# Tuning a nanobody against a DUF6275 family protein

A lone arginine stands among aspartate and glutamate side chains on a mostly helical patch of the target, a DUF6275 family protein from Lactobacillales. The binder modelled against this patch is a nanobody. All structures and binding effects described here come from computation, and none has been measured.

Target sequence: MDNNKFIEKCKDILEEKGVQRETIFVVWSCKTLQNNKAILSHSAKGAPLYELTHNGDKGEIYVDTYVKESNECIKA

Starting nanobody: QVQLQESGGGLVQAGGSLRLSCAASGSVTDDASVTWYRQAPGKQREWVATMRPGDTTRYASSVEGRFTLSRDNAKNTVYLQMNSLKPEDTAVYYCNLYDKDEQYWGQGTQVTVSS

Co-folded model of the target and the binder:
Amino acid sequence: MDNNKFIEKCKDILEEKGVQRETIFVVWSCKTLQNNKAILSHSAKGAPLYELTHNGDKGEIYVDTYVKESNECIKA
Amino acid sequence: QVQLQESGGGLVQAGGSLRLSCAASGSVTDDASVTWYRQAPGKQREWVATMRPGDTTRYASSVEGRFTLSRDNAKNTVYLQMNSLKPEDTAVYYCNLYDKDEQYWGQGTQVTVSS
Repeated sequence: MDNNKFIEKCKDILEEKGVQRETIFVVWSCKTLQNNKAILSHSAKGAPLYELTHNGDKGEIYVDTYVKESNECIKA
Repeated sequence: QVQLQESGGGLVQAGGSLRLSCAASGSVTDDASVTWYRQAPGKQREWVATMRPGDTTRYASSVEGRFTLSRDNAKNTVYLQMNSLKPEDTAVYYCNLYDKDEQYWGQGTQVTVSS
């Protein structure tokens, strides 16, 4: 899938989950042949990372949700 | 501050129609987007449709062709026209408004579709 089209589809998917589209940003994306992968998040406090993987051969999109496990403050 | 009030829910037989209203009080910009969600008892909230200024309105596949969003800017109101209703459409319907980096929710309106 074209990368821009894939990112728009990712935003559609997140919006359907209740995320406001205007707050969504792309952390990272990649296209290899007919396959795509992206990591997206949004500006809400505590927002997860969403990893979306497109299998172009099967026409399927997988959504993995990653939430923060821990947070530490280290002086620099 | 914006407040939303949904109305127009009720009891209707399968195949019937209802029109839901989402009325906004307060200052709402022309850039506001509106989303309808629904939640049946014991189920997770389900996305129904989103209207964003400048974009084609999007619908869930389960309601596409049966439901239509429209906006009356003079009344600060968005309508969800629901046709060919099915028992599966039974839920509390919630209006969500996104404007000026703020999200607003109504309290919901009950739609019950009997067979």

Residues are numbered sequentially along each chain, without an antibody numbering scheme. The target site comprises D12, E15, E16, R21, E22 and T23 in helices, plus G18 and Q20 in loops. Every other numbered residue below, and every substitution, belongs to the nanobody. Each variant is built from and compared with the current lead, the best design so far, which at first is the starting nanobody.

## Variant 1

The substitution is R to M at position 52, in CDR2. R52 forms salt bridges with target E15 and E22 and lies against R21, despite their like charges.

The change is predicted to weaken binding and is dropped. No reliable binding pose emerges, so the reason is an inference: methionine removes the charge repulsion, but may suit these polar surroundings less well than arginine.

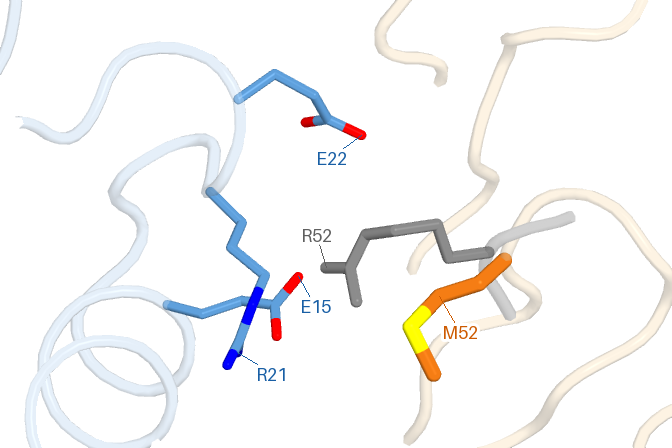
R to M at position 52, with the old side chain gray, the new one orange, and target E15, R21 and E22 blue. In every panel, a dashed line is a polar contact in that particular model; only those that persist from model to model count as bonds in the text.

## Variant 2

Two CDR3 substitutions come together: N to D at position 96 and Y to E at position 98. N96 hydrogen-bonds to target Q20, while Y98 rests on Q20, E22 and T23.

The calculation disfavors the pair and cannot place the variant with confidence, so the lead stays. Adding negative charge near an acidic surface is a plausible cost, as is losing the ring.

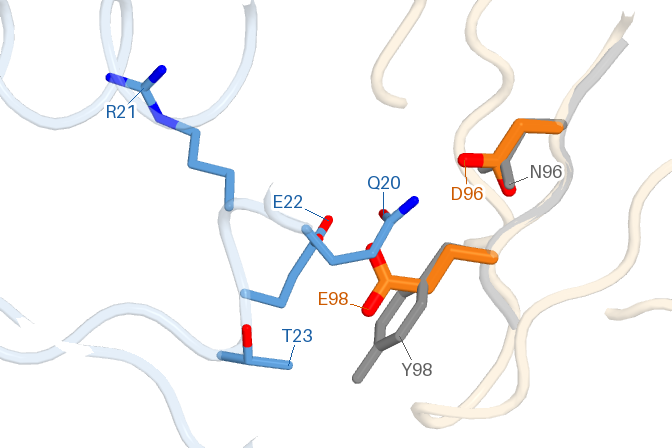
N to D at position 96 and Y to E at position 98, with target Q20, R21, E22 and T23.

## Variant 3

This variant combines T to N at position 50, Y to F at position 98 and K to R at position 100. T50, in CDR2, touches target E15, Y98 covers Q20, E22 and T23, and K100, in CDR3, has no steady partner.

The combination is predicted to strengthen binding and becomes the current lead. N50 and F98 keep their predecessors' contacts, and R100 makes no lasting one. Framework W47 gains contact with E15, while Y37 loses G18 and N96 loses its hydrogen bond to Q20. The ring at 98 appears to pack without needing a hydroxyl, but no single substitution can be credited.

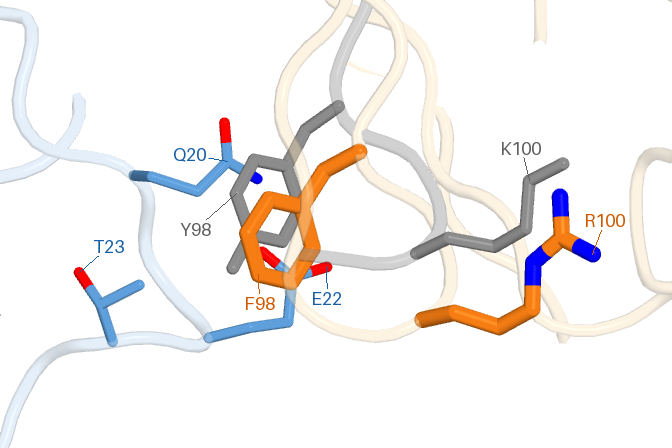
Y to F at position 98 and K to R at position 100, with target Q20, E22 and T23.

## Variant 4

Next is F to I at position 98, replacing the ring that lies across target Q20, E22 and T23.

Binding is predicted to weaken greatly, and F98 stays. The modelled complex is too uncertain to show new contacts. Isoleucine is also hydrophobic, which suggests that the flat shape or reach of the ring matters.

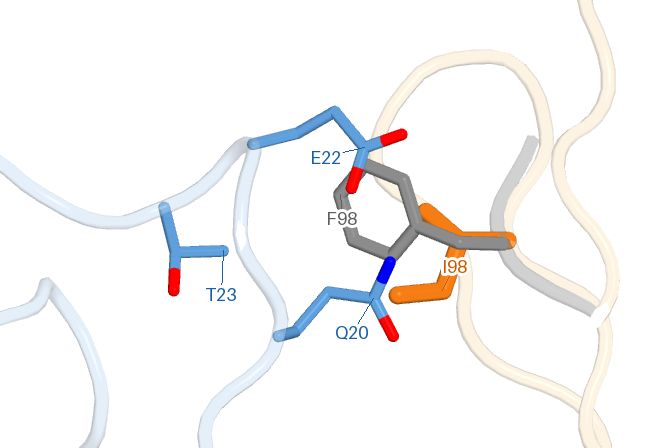
F to I at position 98, beside target Q20, E22 and T23.

## Variant 5

Here R to N at position 58 joins F to T at position 98. R58, in CDR2, leans on target D12 and forms salt bridges with D12, E15 and E16, close to R21. F98 contacts Q20, E22 and T23.

The pair is strongly disfavored by the calculation and set aside. No dependable pose results. The shorter, neutral side chains probably give up both charge pairing and ring packing.

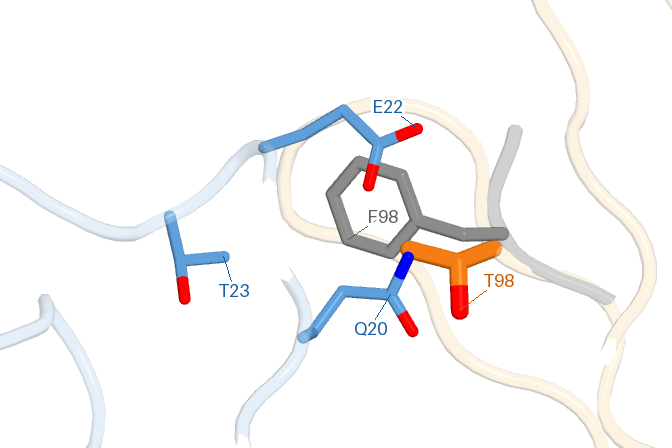
F to T at position 98, beside target Q20, E22 and T23.

## Variant 6

The substitutions are R to S at position 52, R to F at position 58 and F to A at position 98. Between them, the arginines pair with target D12, E15, E16 and E22, while F98 sits against Q20, E22 and T23.

The calculation predicts much weaker binding, leaving the lead unchanged. The variant has no convincing placement, plausibly because it sheds positive charge and packing surface at once.

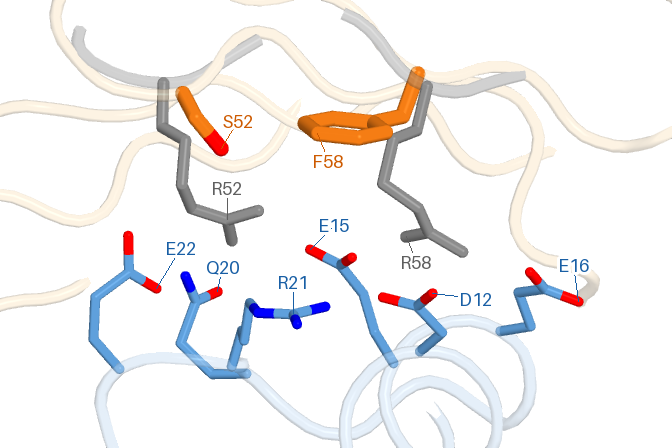
R to S at position 52 and R to F at position 58, with target D12, E15, E16, Q20, R21 and E22.

## Variant 7

In CDR1, the substitution is S to T at position 33. The serine hydrogen-bonds to target Q20 and E22.

This change is favored by the calculation and carried into the current lead. T33 keeps only the bond to E22. Elsewhere, N50 trades packing on E15 for a hydrogen bond, R58 settles against E16, and R52 loses its salt bridges. Threonine's extra methyl group may restrict its hydroxyl and shift the fit toward N50 and R58. The R52 salt bridges seem dispensable in this arrangement.

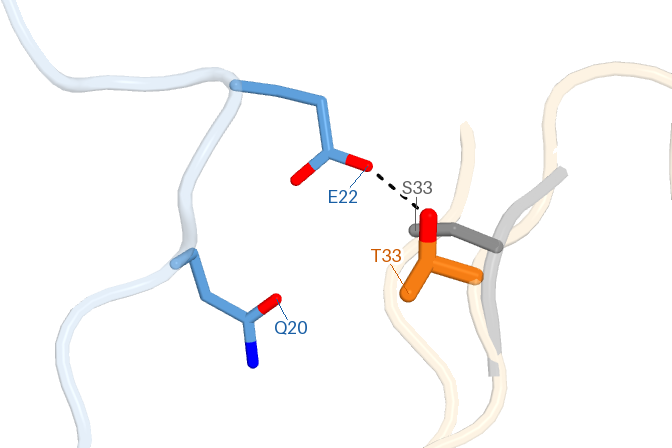
S to T at position 33, with target Q20 and E22.

## Variant 8

R to E at position 52 is paired with R to S at position 58. R52 now rests against target R21, while R58 packs against D12 and E16 and pairs electrostatically with D12, E15 and E16.

Predicted binding falls sharply, and both arginines are retained. No trustworthy pose is found. Glutamate could in principle pair with R21, but the surrounding acids probably repel it, and serine cannot replace the R58 salt bridges.

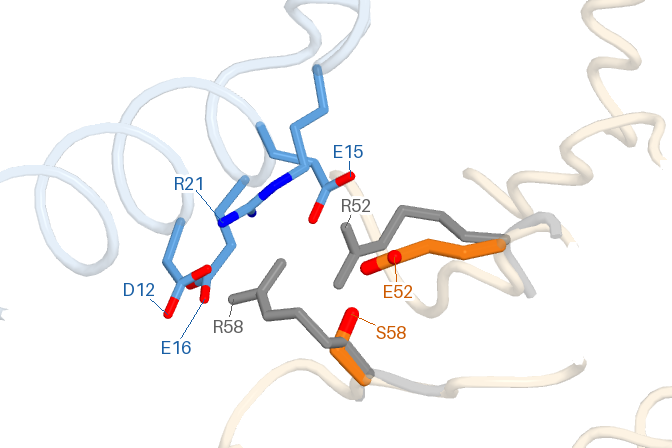
R to E at position 52 and R to S at position 58, with target D12, E15, E16 and R21.

## Variant 9

The only substitution is R to H at position 58, where arginine bridges target D12, E15 and E16.

The calculation strongly disfavors histidine, so the lead holds. Although the resulting pose is uncertain, this variant isolates the importance of R58. Histidine is shorter and mostly uncharged at neutral pH, and likely cannot span the acidic cluster.

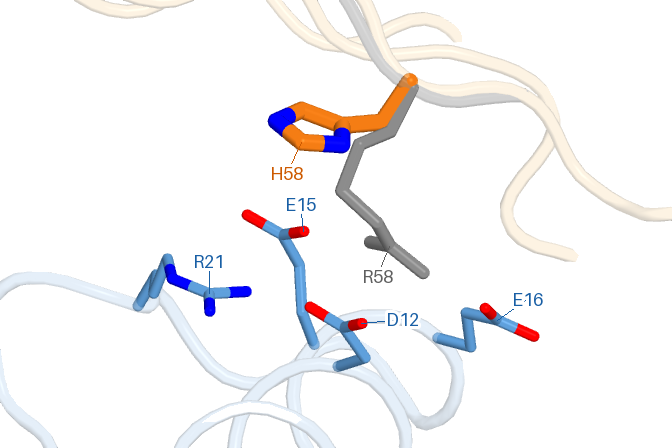
R to H at position 58, facing target D12, E15, E16 and R21.

## Variant 10

This variant carries R to K at position 58 and N to Y at position 96. R58 engages the target's acidic cluster, and in the current lead N96 again hydrogen-bonds to Q20.

Together they are predicted to weaken binding severely, and neither is kept. The model offers no clear arrangement. Lysine preserves the charge but lacks arginine's broad hydrogen-bonding group, while tyrosine may crowd Q20. Either could be responsible.

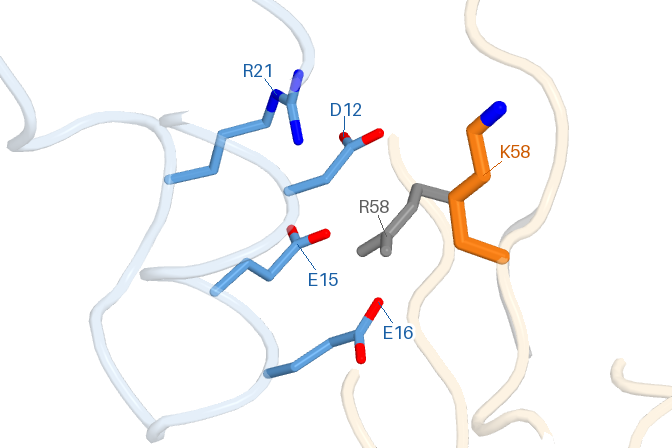
R to K at position 58, facing target D12, E15, E16 and R21.

## Variant 11

CDR3 receives D to G at position 101 and Q to N at position 103. D101 has no persistent target contact, whereas Q103 touches and hydrogen-bonds to target Q20.

The calculation favors the pair, making this variant the current lead. N103 keeps the hydrogen bond without the packing, and G101 finds no steady partner. The contacts do not explain the gain. Removing a negative charge near an acidic target may help, as may altered loop flexibility.

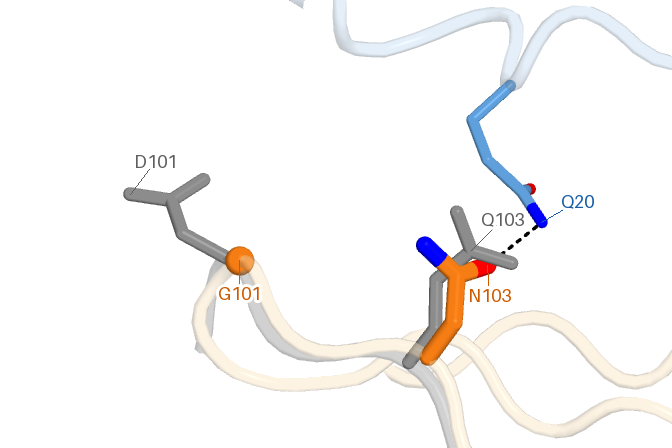
D to G at position 101 and Q to N at position 103, with target Q20.

## Variant 12

The substitutions are D to G at position 31, N to D at position 50 and R to P at position 58. D31, in CDR1, only grazes target E22, N50 hydrogen-bonds to E15, and R58 bridges D12, E15 and E16.

A large loss of binding is predicted, and the variant is discarded without a credible pose. Aspartate probably repels E15, while proline removes the salt bridges and may distort the backbone.

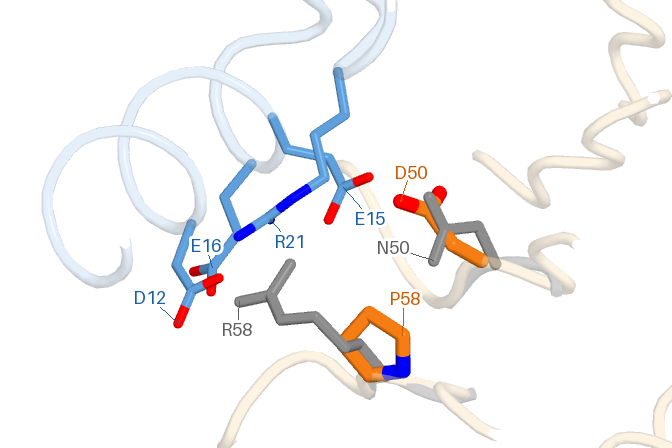
N to D at position 50 and R to P at position 58, with target D12, E15, E16 and R21.

## Variant 13

T to I at position 33 comes with N to Q at position 50 and N to Q at position 96. The old residues hydrogen-bond to target E22, E15 and Q20, respectively.

The set is heavily disfavored by the calculation, and the lead stands. New contacts cannot be assigned. Isoleucine has no hydroxyl, and the longer glutamines may overshoot their partners.

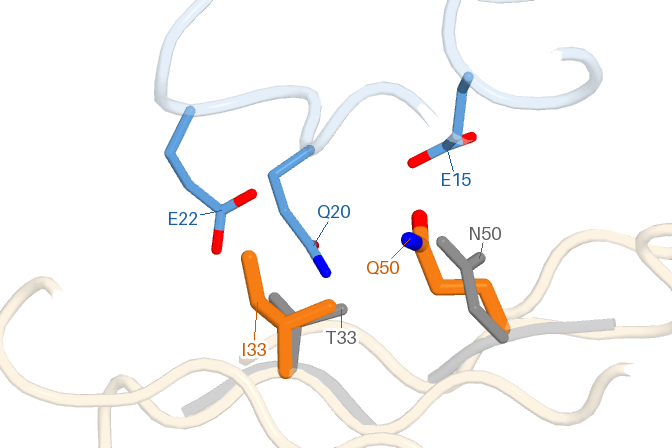
T to I at position 33 and N to Q at position 50, with target E15, Q20 and E22.

## Variant 14

R to L at position 58 replaces the side chain that pairs with target D12, E15 and E16 near R21.

Leucine is predicted to weaken binding greatly and is not adopted. The complex has no reliable geometry. Hydrophobic bulk and relief from R21's like charge apparently cannot compensate for the lost salt bridges.

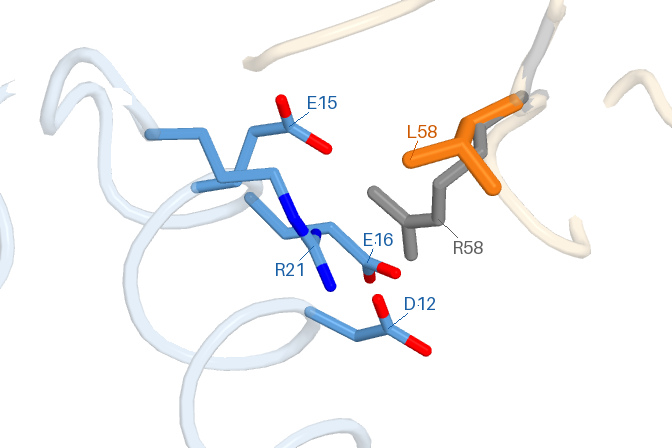
R to L at position 58, facing target D12, E15, E16 and R21.

## Variant 15

This variant has R to K at position 52 and F to H at position 98. R52 lies alongside target R21, and F98 rests on Q20, E22 and T23.

The calculation strongly prefers the current lead and leaves the variant's placement unresolved. Lysine may pack against R21 less well than arginine's flat end does, and histidine offers a smaller, more polar ring. Their effects cannot be separated.

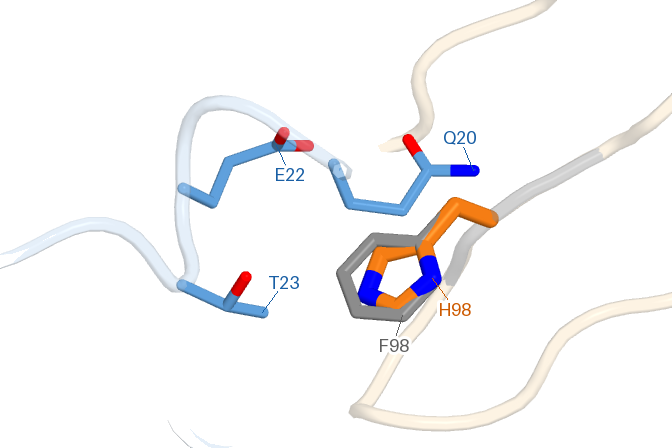
F to H at position 98, beside target Q20, E22 and T23.

## Variant 16

N to T at position 50 and F to Y at position 98 restore two starting residues. N50 hydrogen-bonds to target E15, and F98 contacts Q20, E22 and T23.

The reversal is predicted to weaken binding substantially and is dropped. No confident model of the complex results, and the contacts do not explain so large a loss from residues accommodated at the start. The intervening substitutions may have made the fit more dependent on N50, F98 or both.

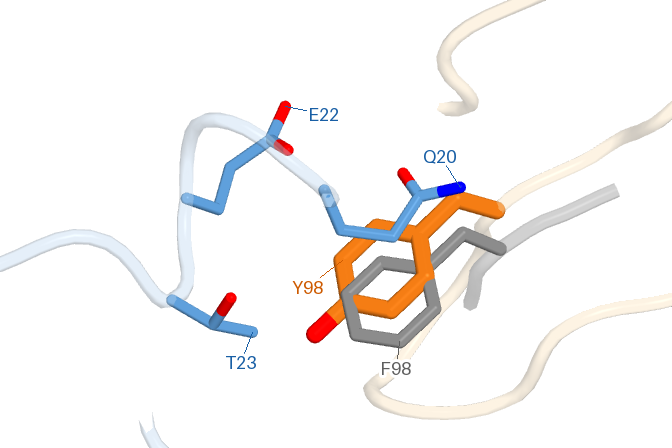
F to Y at position 98, beside target Q20, E22 and T23.

## Variant 17

N to L at position 96 accompanies F to P at position 98. N96 hydrogen-bonds to target Q20, which F98 touches along with E22 and T23.

The pair is strongly disfavored by the calculation, so the lead is kept. The binding mode is unclear. Leucine's side chain cannot hydrogen-bond, and proline removes the aromatic surface and may bend CDR3.

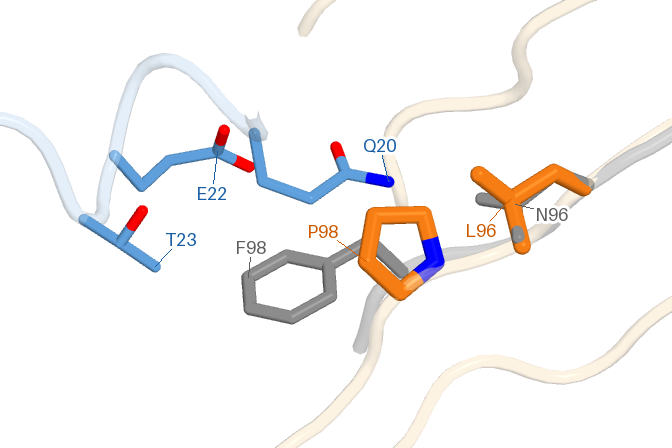
N to L at position 96 and F to P at position 98, with target Q20, E22 and T23.

## What the target wants from a binder

The best design is variant 11, predicted to bind far better than the start, with a moderately confident modelled interface. It carries T33, N50, F98, R100, G101 and N103, accumulated through variants 3, 7 and 11.

Final nanobody: QVQLQESGGGLVQAGGSLRLSCAASGSVTDDATVTWYRQAPGKQREWVANMRPGDTTRYASSVEGRFTLSRDNAKNTVYLQMNSLKPEDTAVYYCNLFDRGENYWGQGTQVTVSS

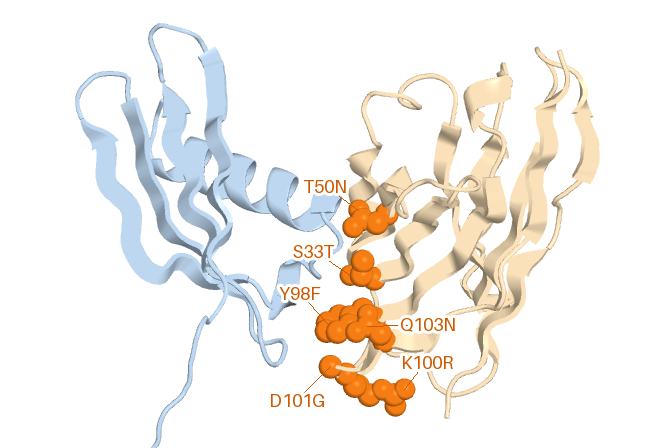
The final complex, with the target pale blue, the nanobody pale orange, and side chains that differ from the start as orange spheres.

The predictions most clearly favor arginine at nanobody position 58, spanning target D12, E15 and E16, and phenylalanine at 98, lying over Q20, E22 and T23. They also favor keeping arginine at 52, even beside target R21. Single substitutions support the importance of each of these positions.

Around them, the favored design uses compact hydrogen-bonding side chains: threonine at 33 for target E22, asparagine at 50 for E15, and asparagines at 96 and 103 for Q20. Of these, only T33 is tested alone. Framework Y37 adds packing against target G18, and W47 against E15 and E16.

The calculations argue against removing either interface arginine or replacing the ring at 98 with a smaller side chain. Less directly, through combined substitutions, they also disfavor adding acidic residues opposite this acidic patch and enlarging the asparagines at 50 and 96.